Student: The target is the hydrogenase nickel incorporation protein HypA/HybF from Bacteroidota: MIVKCKNCLPKEGIDIPDFAIAEKSKLMALTVQSPLHSTKYIIDNFKLSHRDAKYIVTHINKIYGQCNRCKFDHLDEEYMSCPECGALNFNWKTDNGGEI

The starting binder is an antibody Fv: VH: QVQLVESGGGVVRPGRSLRLSCAASGFTFSSYEMNWVRQAPGKGLEWVAYISYTGSSKYYRDSVKGRFTISRDDSKNTLYLQMNSLRTEDTAVYYCARDRQIDPKVLVFSNAFDVWGLGTTVTVSS VL: DIVMTQSPLSLSVTPGEPASISCRSSQSLLHGNGFLDVDWYLQKPGHSPQLLIYLVSNRASGVPDRFSGSGSGTEYTLKISRVEAEDVGVYYCMQDSYDPPTFGQGTKLEIK

Here is the predicted structure of the unmutated complex.
Amino acid sequence: MIVKCKNCLPKEGIDIPDFAIAEKSKLMALTVQSPLHSTKYIIDNFKLSHRDAKYIVTHINKIYGQCNRCKFDHLDEEYMSCPECGALNFNWKTDNGGEI
Amino acid sequence: QVQLVESGGGVVRPGRSLRLSCAASGFTFSSYEMNWVRQAPGKGLEWVAYISYTGSSKYYRDSVKGRFTISRDDSKNTLYLQMNSLRTEDTAVYYCARDRQIDPKVLVFSNAFDVWGLGTTVTVSS
Amino acid sequence: DIVMTQSPLSLSVTPGEPASISCRSSQSLLHGNGFLDVDWYLQKPGHSPQLLIYLVSNRASGVPDRFSGSGSGTEYTLKISRVEAEDVGVYYCMQDSYDPPTFGQGTKLEIK
């Protein structure tokens, strides 16, 4: 699917894998440990470029509903721009309600 | 020995084309992402273009987008930059640069340019 | 694009004395799951650039321990504890925390 960050390269967006729920949970958990671990996981398992993997990891939410860049906490769609700061968010929900 | 050597620079008039080549040796070229960086006379460094290790992702600075094309031929260990519709502001030394690779064993992640070529000079003038 | 502003643009140092070069980003490079991917390069006269420091503070292979990097947010610093004649050249910072990669304008280091 195509996701778009207006202040990123490329500004036209990138095509990301259709991540399964288990993969989303794994990536959220790895990103909490280190963005390097989730980036490596994406490169190894999806054969994406280094920059495309970084593009994805930069936008993964730590907590469902919470913007990954600012204090806004009412995100209600899976892939959306924050209405306060405009940052792209992968607002993923885990099996236990979006808690990491 | 890890080495990058650029070629294909020259003097051309505005609106003309040049193709730069970068020959790689001493490392597994197909495993690395590659960049072009340029330096105008008496000026600083400016990133130009990027290509992923598969060649499927290519990114450009805005001022060259639509005019320049980065490509790679892994069977020849060679990186290319096709430069069309050249302008006087494209005048620079052009370097190819190896993007630092993520090593699964070391978990080091950096987009630093750890190997640079010798440079090739492009002059665009009337 | 992120603007990296170096200071000073030129410095002249007596051999054996310390030097410090700063680099300021137009916005914080500290964001969400982003990386503090600030690098330092040296371009010696007549040569291509060479990597000195990556990920703010890590020395590249073969770089003497008199070179160190630090910083966070908008402020990044390269320090040389004792300048030597071989350190002459132009120093560039680069950020790759936000795409595209962008360089500072350079700092020329000379020996008095």

How does it sit?

Tutor: The structures and binding effects here are all computed estimates, which experiments would need to confirm. H: and L: mark the binder's heavy and light chains, each numbered sequentially; residues without a prefix are the target's.

H:Asp99, L:Asp96 and L:Asp99 form salt bridges with Arg51, and L:Asp37 with Lys54 on the same helix. H:Phe109 and L:Phe35 rest against Leu36 and Lys54, while L:Tyr98 hydrogen-bonds to Arg69 in a loop.

Student: In the first round, could phenylalanine in place of H:Ile102, aspartate in place of H:Phe109 and glutamate in place of L:Asp99 boost binding?

Tutor: No, they are predicted to reduce it. Originally, H:Ile102 only grazes the target, H:Phe109 covers Leu36, Thr39 and Lys54, and L:Asp99 meets Leu9 and Arg51. The variant has no reliable pose. Putting a charge against Leu36 may be costly, but no single change can be blamed.

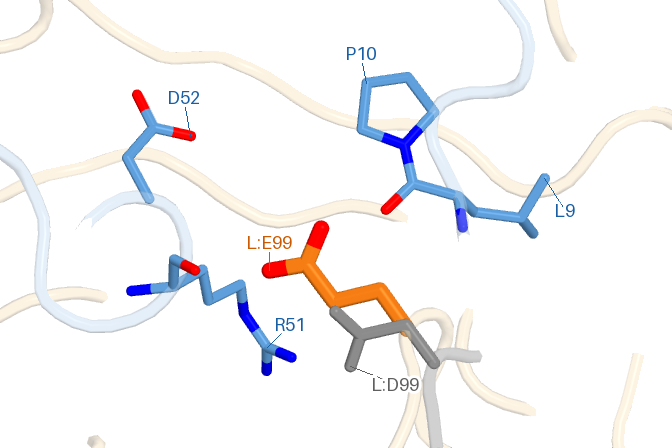
Glutamate in place of L:Asp99 near Leu9 and Arg51, with the old side chain gray, the new one orange and target residues blue. The close-ups each come from a single predicted structure, whose polar contacts are dashed; the text counts only contacts that most of the models share.

Student: With asparagine in place of H:Glu33 and glutamate in place of L:Phe35, does the binder hold more tightly?

Tutor: No; predicted binding is far weaker. H:Glu33 hydrogen-bonds to the His50 backbone, and L:Phe35 lies against Pro35, Leu36 and Lys54. The new contacts are uncertain, though a carboxylate seems a poor match for that largely nonpolar patch.

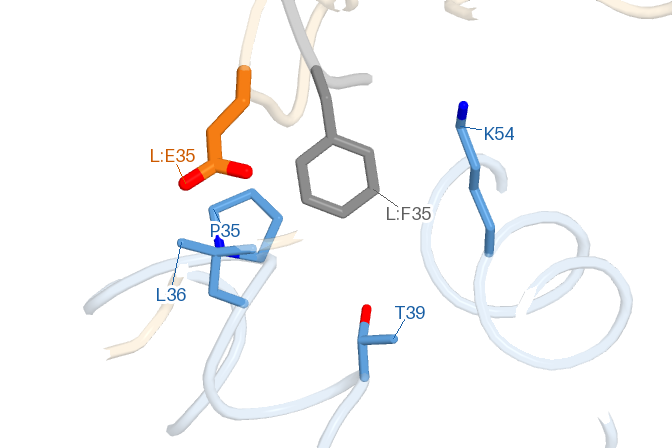
Glutamate in place of L:Phe35, laid onto the earlier pose near Pro35, Leu36 and Lys54.

Student: Do isoleucine in place of H:Pro104 and arginine in place of H:Asn111 make a weaker binder?

Tutor: Not weaker, just about equivalent in the prediction, so neither is kept. Isoleucine touches Lys40 as proline does. The asparagine skims His50, Arg51 and Lys54, whereas arginine presses against Arg51, where like charges may offset the added contact.

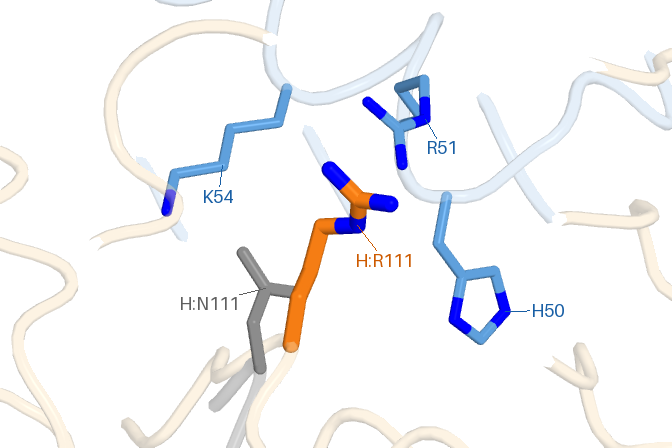
Arginine in place of H:Asn111 near His50, Arg51 and Lys54.

Student: Could leucine in place of H:Ile102 strengthen binding?

Tutor: No, binding is expected to stay level. Leucine trades faint contact with Thr39, Ile43 and His50 for packing against Lys40, apparently an even exchange.

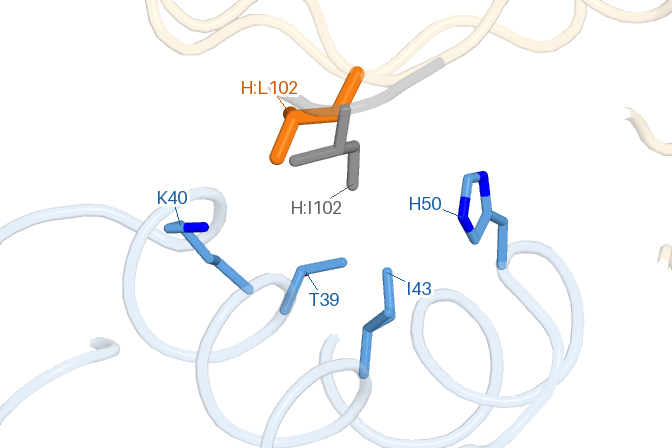
Leucine in place of H:Ile102 near Thr39, Lys40, Ile43 and His50.

Student: Is binding tighter with glutamine in place of H:Glu33, glutamate in place of L:Tyr98 and aspartate in place of L:Pro101?

Tutor: No; modelled binding is weaker, and the starting design remains the current lead. The changes affect hydrogen-bond partners of the His50 backbone and Arg69, plus a proline that brushes Arg51. Without a dependable pose, the cause stays open.

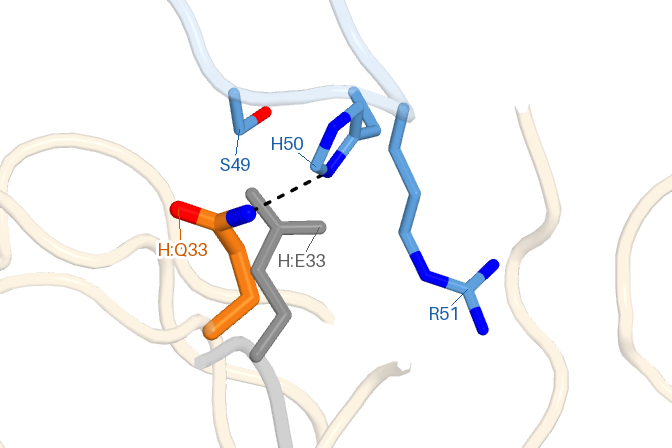
Glutamine in place of H:Glu33 near Ser49, His50 and Arg51.

Student: Would aspartate in place of H:Glu33, tyrosine in place of H:Phe109 and valine in place of L:Leu36 weaken it?

Tutor: Not weaker; predicted to be stronger, in fact, and all three carry forward. H:Asp33 keeps the His50 backbone bond. The ring at H:109 moves from Leu36, Thr39 and Lys54 to Lys40 and Ile43, while neither residue at L:36 makes steady contact. Elsewhere, L:Leu55 gains packing with Leu36, L:Phe35 with Thr58 and L:Tyr98 with Arg69, although L:Asp37 loses its Lys54 bridge. Broader packing may explain the gain, which belongs to the set.

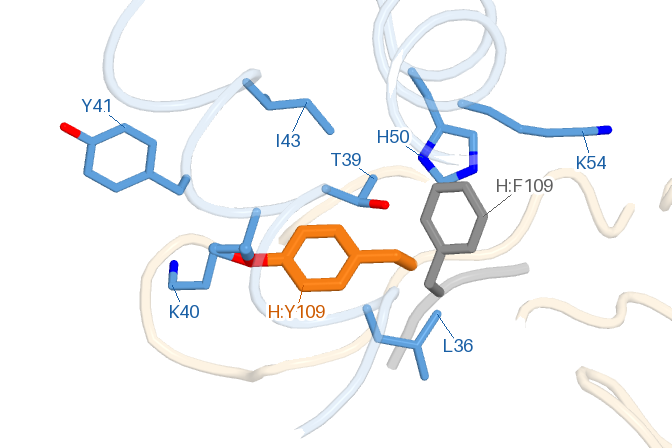
Tyrosine in place of H:Phe109 near Leu36, Lys40, Ile43 and Lys54.

Student: Could glycine in place of H:Asn111 and glutamate in place of L:Asp99 improve on that?

Tutor: No, computed binding falls sharply. In the current lead, H:Asn111 hydrogen-bonds to His50, while L:Asp99 touches Cys8, bonds to the Leu9 backbone and pairs with Arg51. The variant cannot be placed confidently. Glycine may loosen its loop, and glutamate may be too long for that niche.

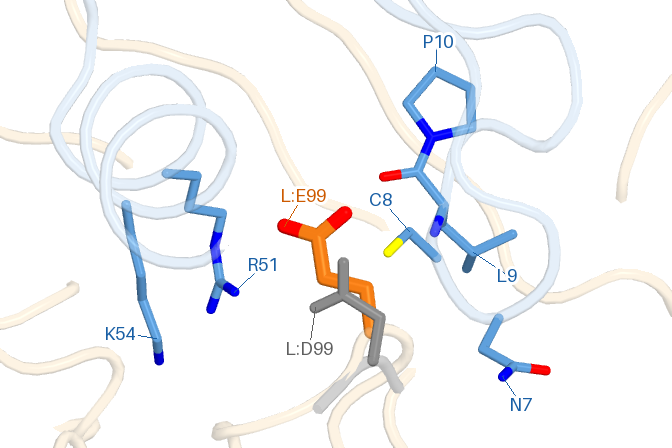
Glutamate in place of L:Asp99 near Cys8, Leu9 and Arg51.

Student: With phenylalanine in place of H:Tyr109 and leucine in place of L:Phe35, does it bind more tightly than the current lead?

Tutor: No; it is predicted to be far weaker, with no trustworthy pose. H:Tyr109 lies on Lys40 and Ile43, and L:Phe35 spans Pro35, Leu36, Lys54 and Thr58. Since the starting design accommodates H:Phe109, suspicion leans toward losing the broad ring at L:35, but that change is not isolated.

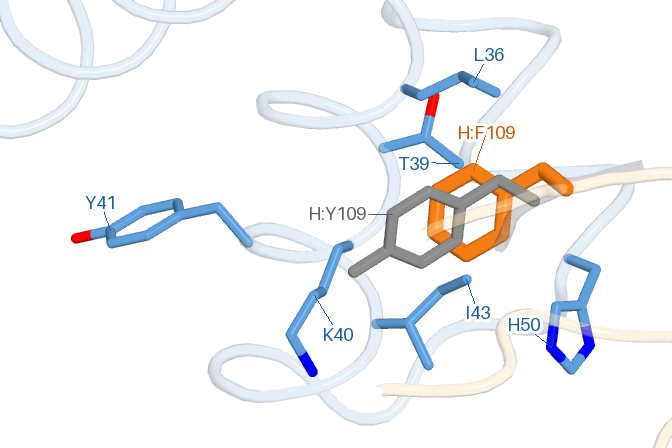
Phenylalanine in place of H:Tyr109 near Lys40, Ile43 and His50.

Student: I wonder whether isoleucine in place of H:Leu107, leucine in place of L:Asp96 and arginine in place of L:Tyr98 make it weaker.

Tutor: Yes, a much weaker binder by prediction. H:Leu107 hardly reaches Lys40, but L:Asp96 bridges Arg51 and Lys54, and L:Tyr98 leans on Arg69. The new arrangement is unresolved, though removing an acid and adding a base plausibly clashes with this positive surface.

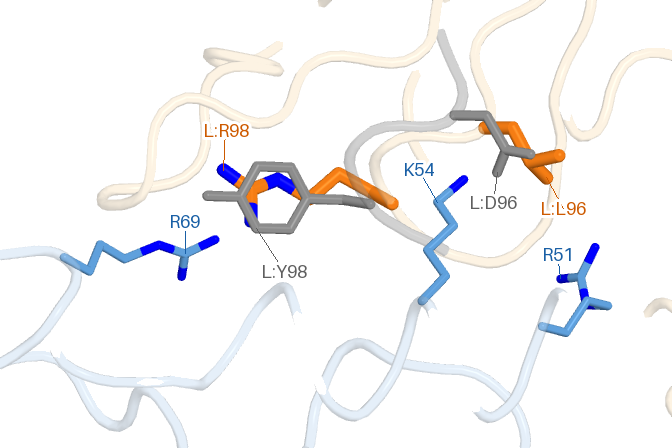
Leucine in place of L:Asp96 and arginine in place of L:Tyr98 near Arg51, Lys54 and Arg69.

Student: Could glycine in place of H:Tyr53, methionine in place of H:Ile102 and tyrosine in place of L:Gly34 boost binding?

Tutor: No, they are expected to reduce it. Methionine reaches Lys40 where isoleucine has no steady contact, and tyrosine packs against Pro35 and Val57 where glycine merely grazes Pro35. But H:53 gives up its faint touch on Lys47 and Leu48, the H:Asp33 bond to His50 and the L:Gly32 bond to Asn68 disappear, and L:Leu55 leaves Leu36. Those losses seem to outweigh the new packing.

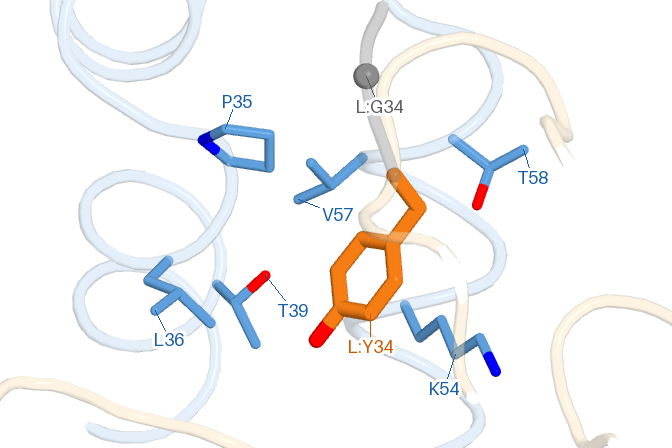
Tyrosine in place of L:Gly34 near Pro35 and Val57, with the old binder laid onto the new pose.

Student: Does aspartate in place of L:Tyr98 give tighter binding?

Tutor: Yes, modelled binding is tighter, and this becomes the current lead. Packing against Arg69 gives way to a salt bridge, and L:His31 and the L:Ser28 backbone also engage that arginine. The short acid probably both complements its charge and leaves room for the neighbouring loop.

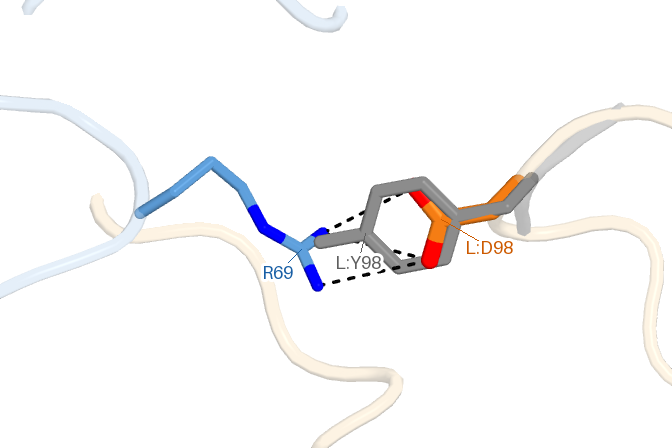
Aspartate in place of L:Tyr98 beside Arg69.

Student: Is it weaker with leucine in place of H:Tyr50, serine in place of H:Arg100 and glycine in place of L:Asn33?

Tutor: Yes, far weaker in the prediction, and no clear pose emerges. H:Arg100 only skims His50, but H:Tyr50 bonds to Ser49 and rests on Arg51, and L:Asn33 bonds to the backbones of Val57 and Ile60. Leucine and glycine cannot supply those side-chain hydrogen bonds, so either could be responsible.

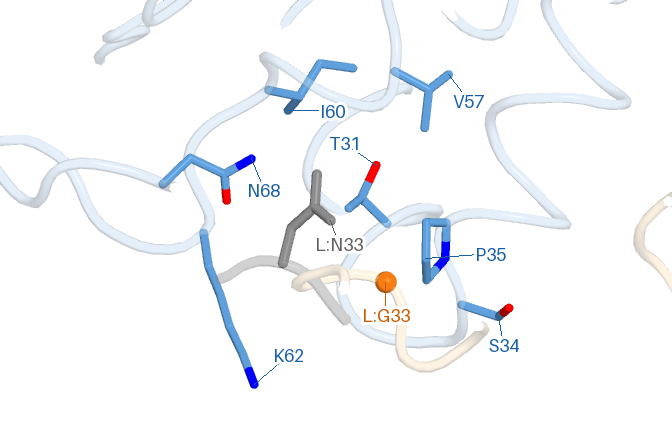
Glycine in place of L:Asn33, laid onto the earlier pose near Thr31, Val57, Ile60 and Asn68.

Student: Could glycine in place of H:Asn111 help on its own?

Tutor: No, it greatly reduces predicted binding. Packing against His50 dwindles to a graze. H:Val108 leaves Leu36, and H:Tyr109 loses Lys40 and Asp44, although it gains a bond to His50 and H:Leu107 picks up Lys40. Since arginine is tolerated here in an earlier round, the likely problem is glycine's flexibility or lack of bulk unsettling the loop.

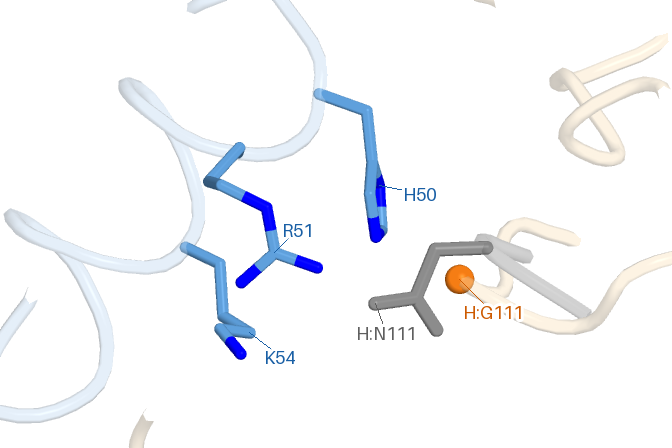
Glycine in place of H:Asn111 near His50, Arg51 and Lys54.

Student: Does the variant with arginine in place of H:Tyr53 and threonine in place of H:Val106 bind more tightly?

Tutor: Yes, far more tightly as computed, and both are kept. Their own contacts don't explain it: H:53 goes from brushing Lys47, Leu48 and Ser49 to brushing Ile43, and H:106 has no steady contact either way. The effect may be indirect. L:Asp37 regains its Lys54 bridge, L:Asp96 packs against Lys54 and the L:Leu30 backbone bonds to Arg69, while L:Asp99 loses a bridge to Lys54 and L:His31 its bond to Arg69.

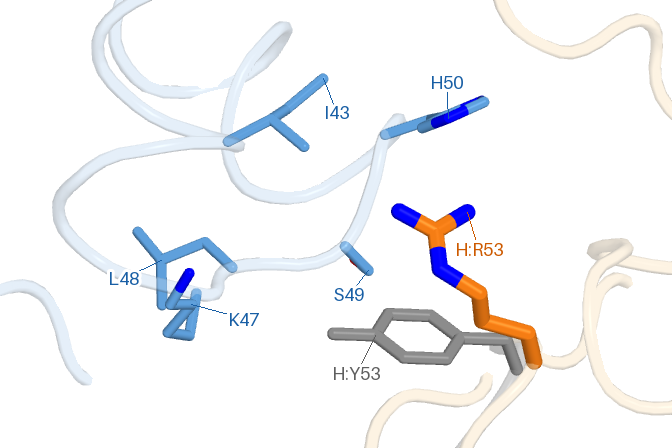
Arginine in place of H:Tyr53 near Ile43, Lys47, Leu48 and Ser49.

Student: Do lysine in place of H:Arg100 and tyrosine in place of H:Leu107 weaken it?

Tutor: Not weaker, just equivalent by prediction, so the current lead stays. Lysine drops a marginal His50 contact, and tyrosine touches Lys40 less than leucine does, suggesting that neither contact matters much.

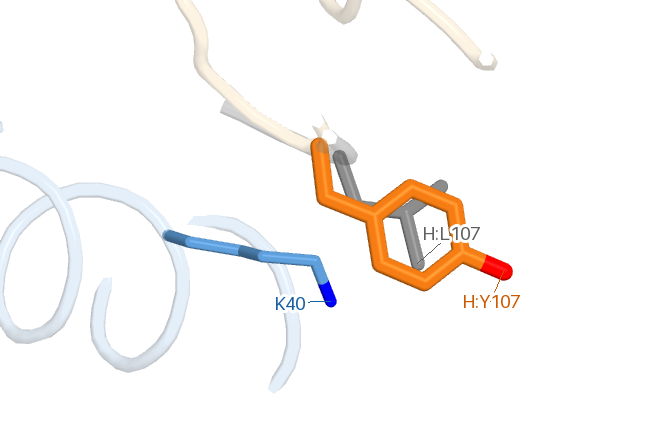
Tyrosine in place of H:Leu107 beside Lys40.

Student: Could glutamine in place of L:His31 and methionine in place of L:Asp99 raise affinity?

Tutor: No, predicted affinity drops steeply. Glutamine preserves the packing against Thr58 and Arg69. Methionine still touches Leu9 and Arg51, but loses the backbone hydrogen bond and salt bridge. That seems the likelier cause, though the L:Ser28 and L:Leu30 bonds to Arg69 also vanish, so glutamine may contribute.

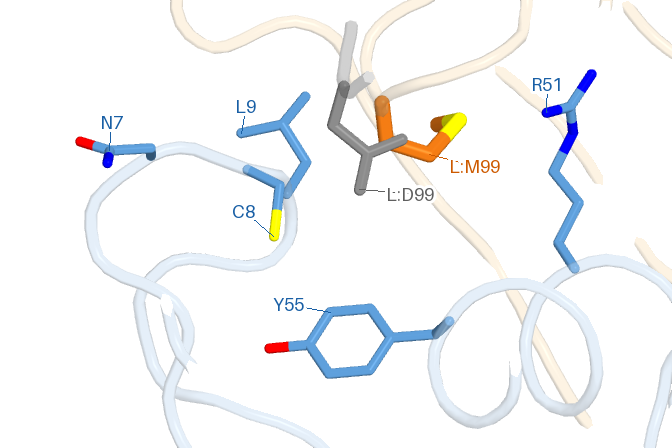
Methionine in place of L:Asp99 near Cys8, Leu9 and Arg51.

Student: Does arginine in place of H:Ser110 tighten binding?

Tutor: No, modelled binding is essentially unchanged, and the change is dropped. Serine scarcely meets His50 and arginine finds no steady partner. L:Asp96 loses its packing against Lys54 at no apparent cost.

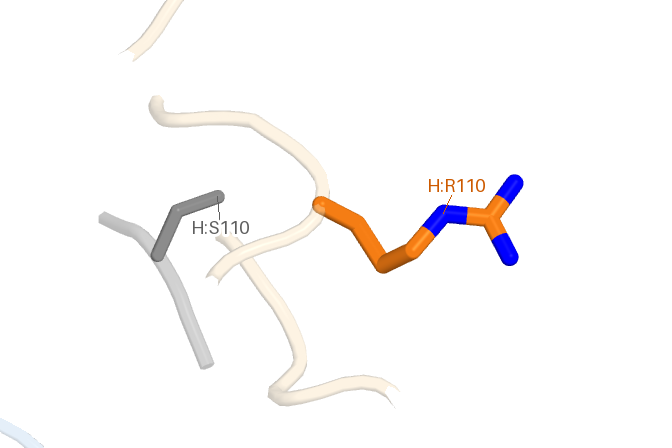
Arginine in place of H:Ser110, with the old binder laid onto the new pose and no target residue close enough to draw.

Student: Which design comes out best?

Tutor: The one carrying H:Asp33, H:Arg53, H:Thr106, H:Tyr109, L:Val36 and L:Asp98. It has a confidently modelled interface and is predicted to bind far better than the start: VH: QVQLVESGGGVVRPGRSLRLSCAASGFTFSSYDMNWVRQAPGKGLEWVAYISRTGSSKYYRDSVKGRFTISRDDSKNTLYLQMNSLRTEDTAVYYCARDRQIDPKTLVYSNAFDVWGLGTTVTVSS VL: DIVMTQSPLSLSVTPGEPASISCRSSQSLLHGNGFVDVDWYLQKPGHSPQLLIYLVSNRASGVPDRFSGSGSGTEYTLKISRVEAEDVGVYYCMQDSDDPPTFGQGTKLEIK

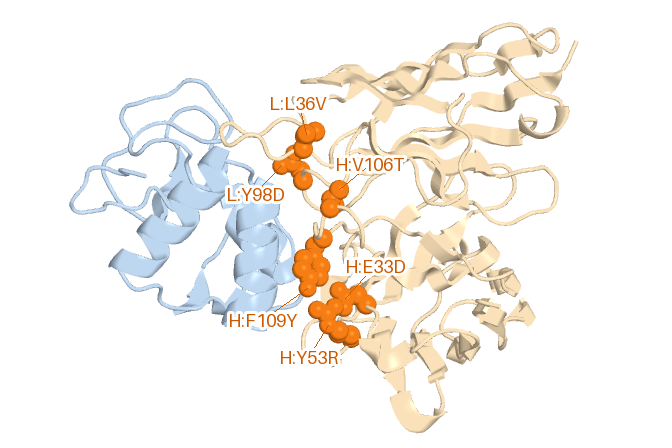
The final complex, with the target pale blue, the binder pale orange and side chains that differ from the start as orange spheres.

Student: So what does this target want from a binder?

Tutor: The predictions favor short acids facing its basic residues: L:Asp96 and L:Asp99 at Arg51, L:Asp37 and L:Asp96 at Lys54, and L:Asp98 at Arg69, the only gain traced to a single change. They also favor aromatic rings at L:35 against Pro35, H:109 against Lys40 and Ile43, and H:50 against Arg51, along with L:Asn33 bonding to target backbone, though that evidence comes from grouped changes. H:Arg53 and H:Thr106 are favored as a pair, while H:102, H:104, H:107 and H:110 appear tolerant.

They argue directly against glycine at H:111 and, less directly, against lengthening or neutralizing L:Asp99, removing those rings, or making the surface opposite Arg51, Lys54 and Arg69 less acidic.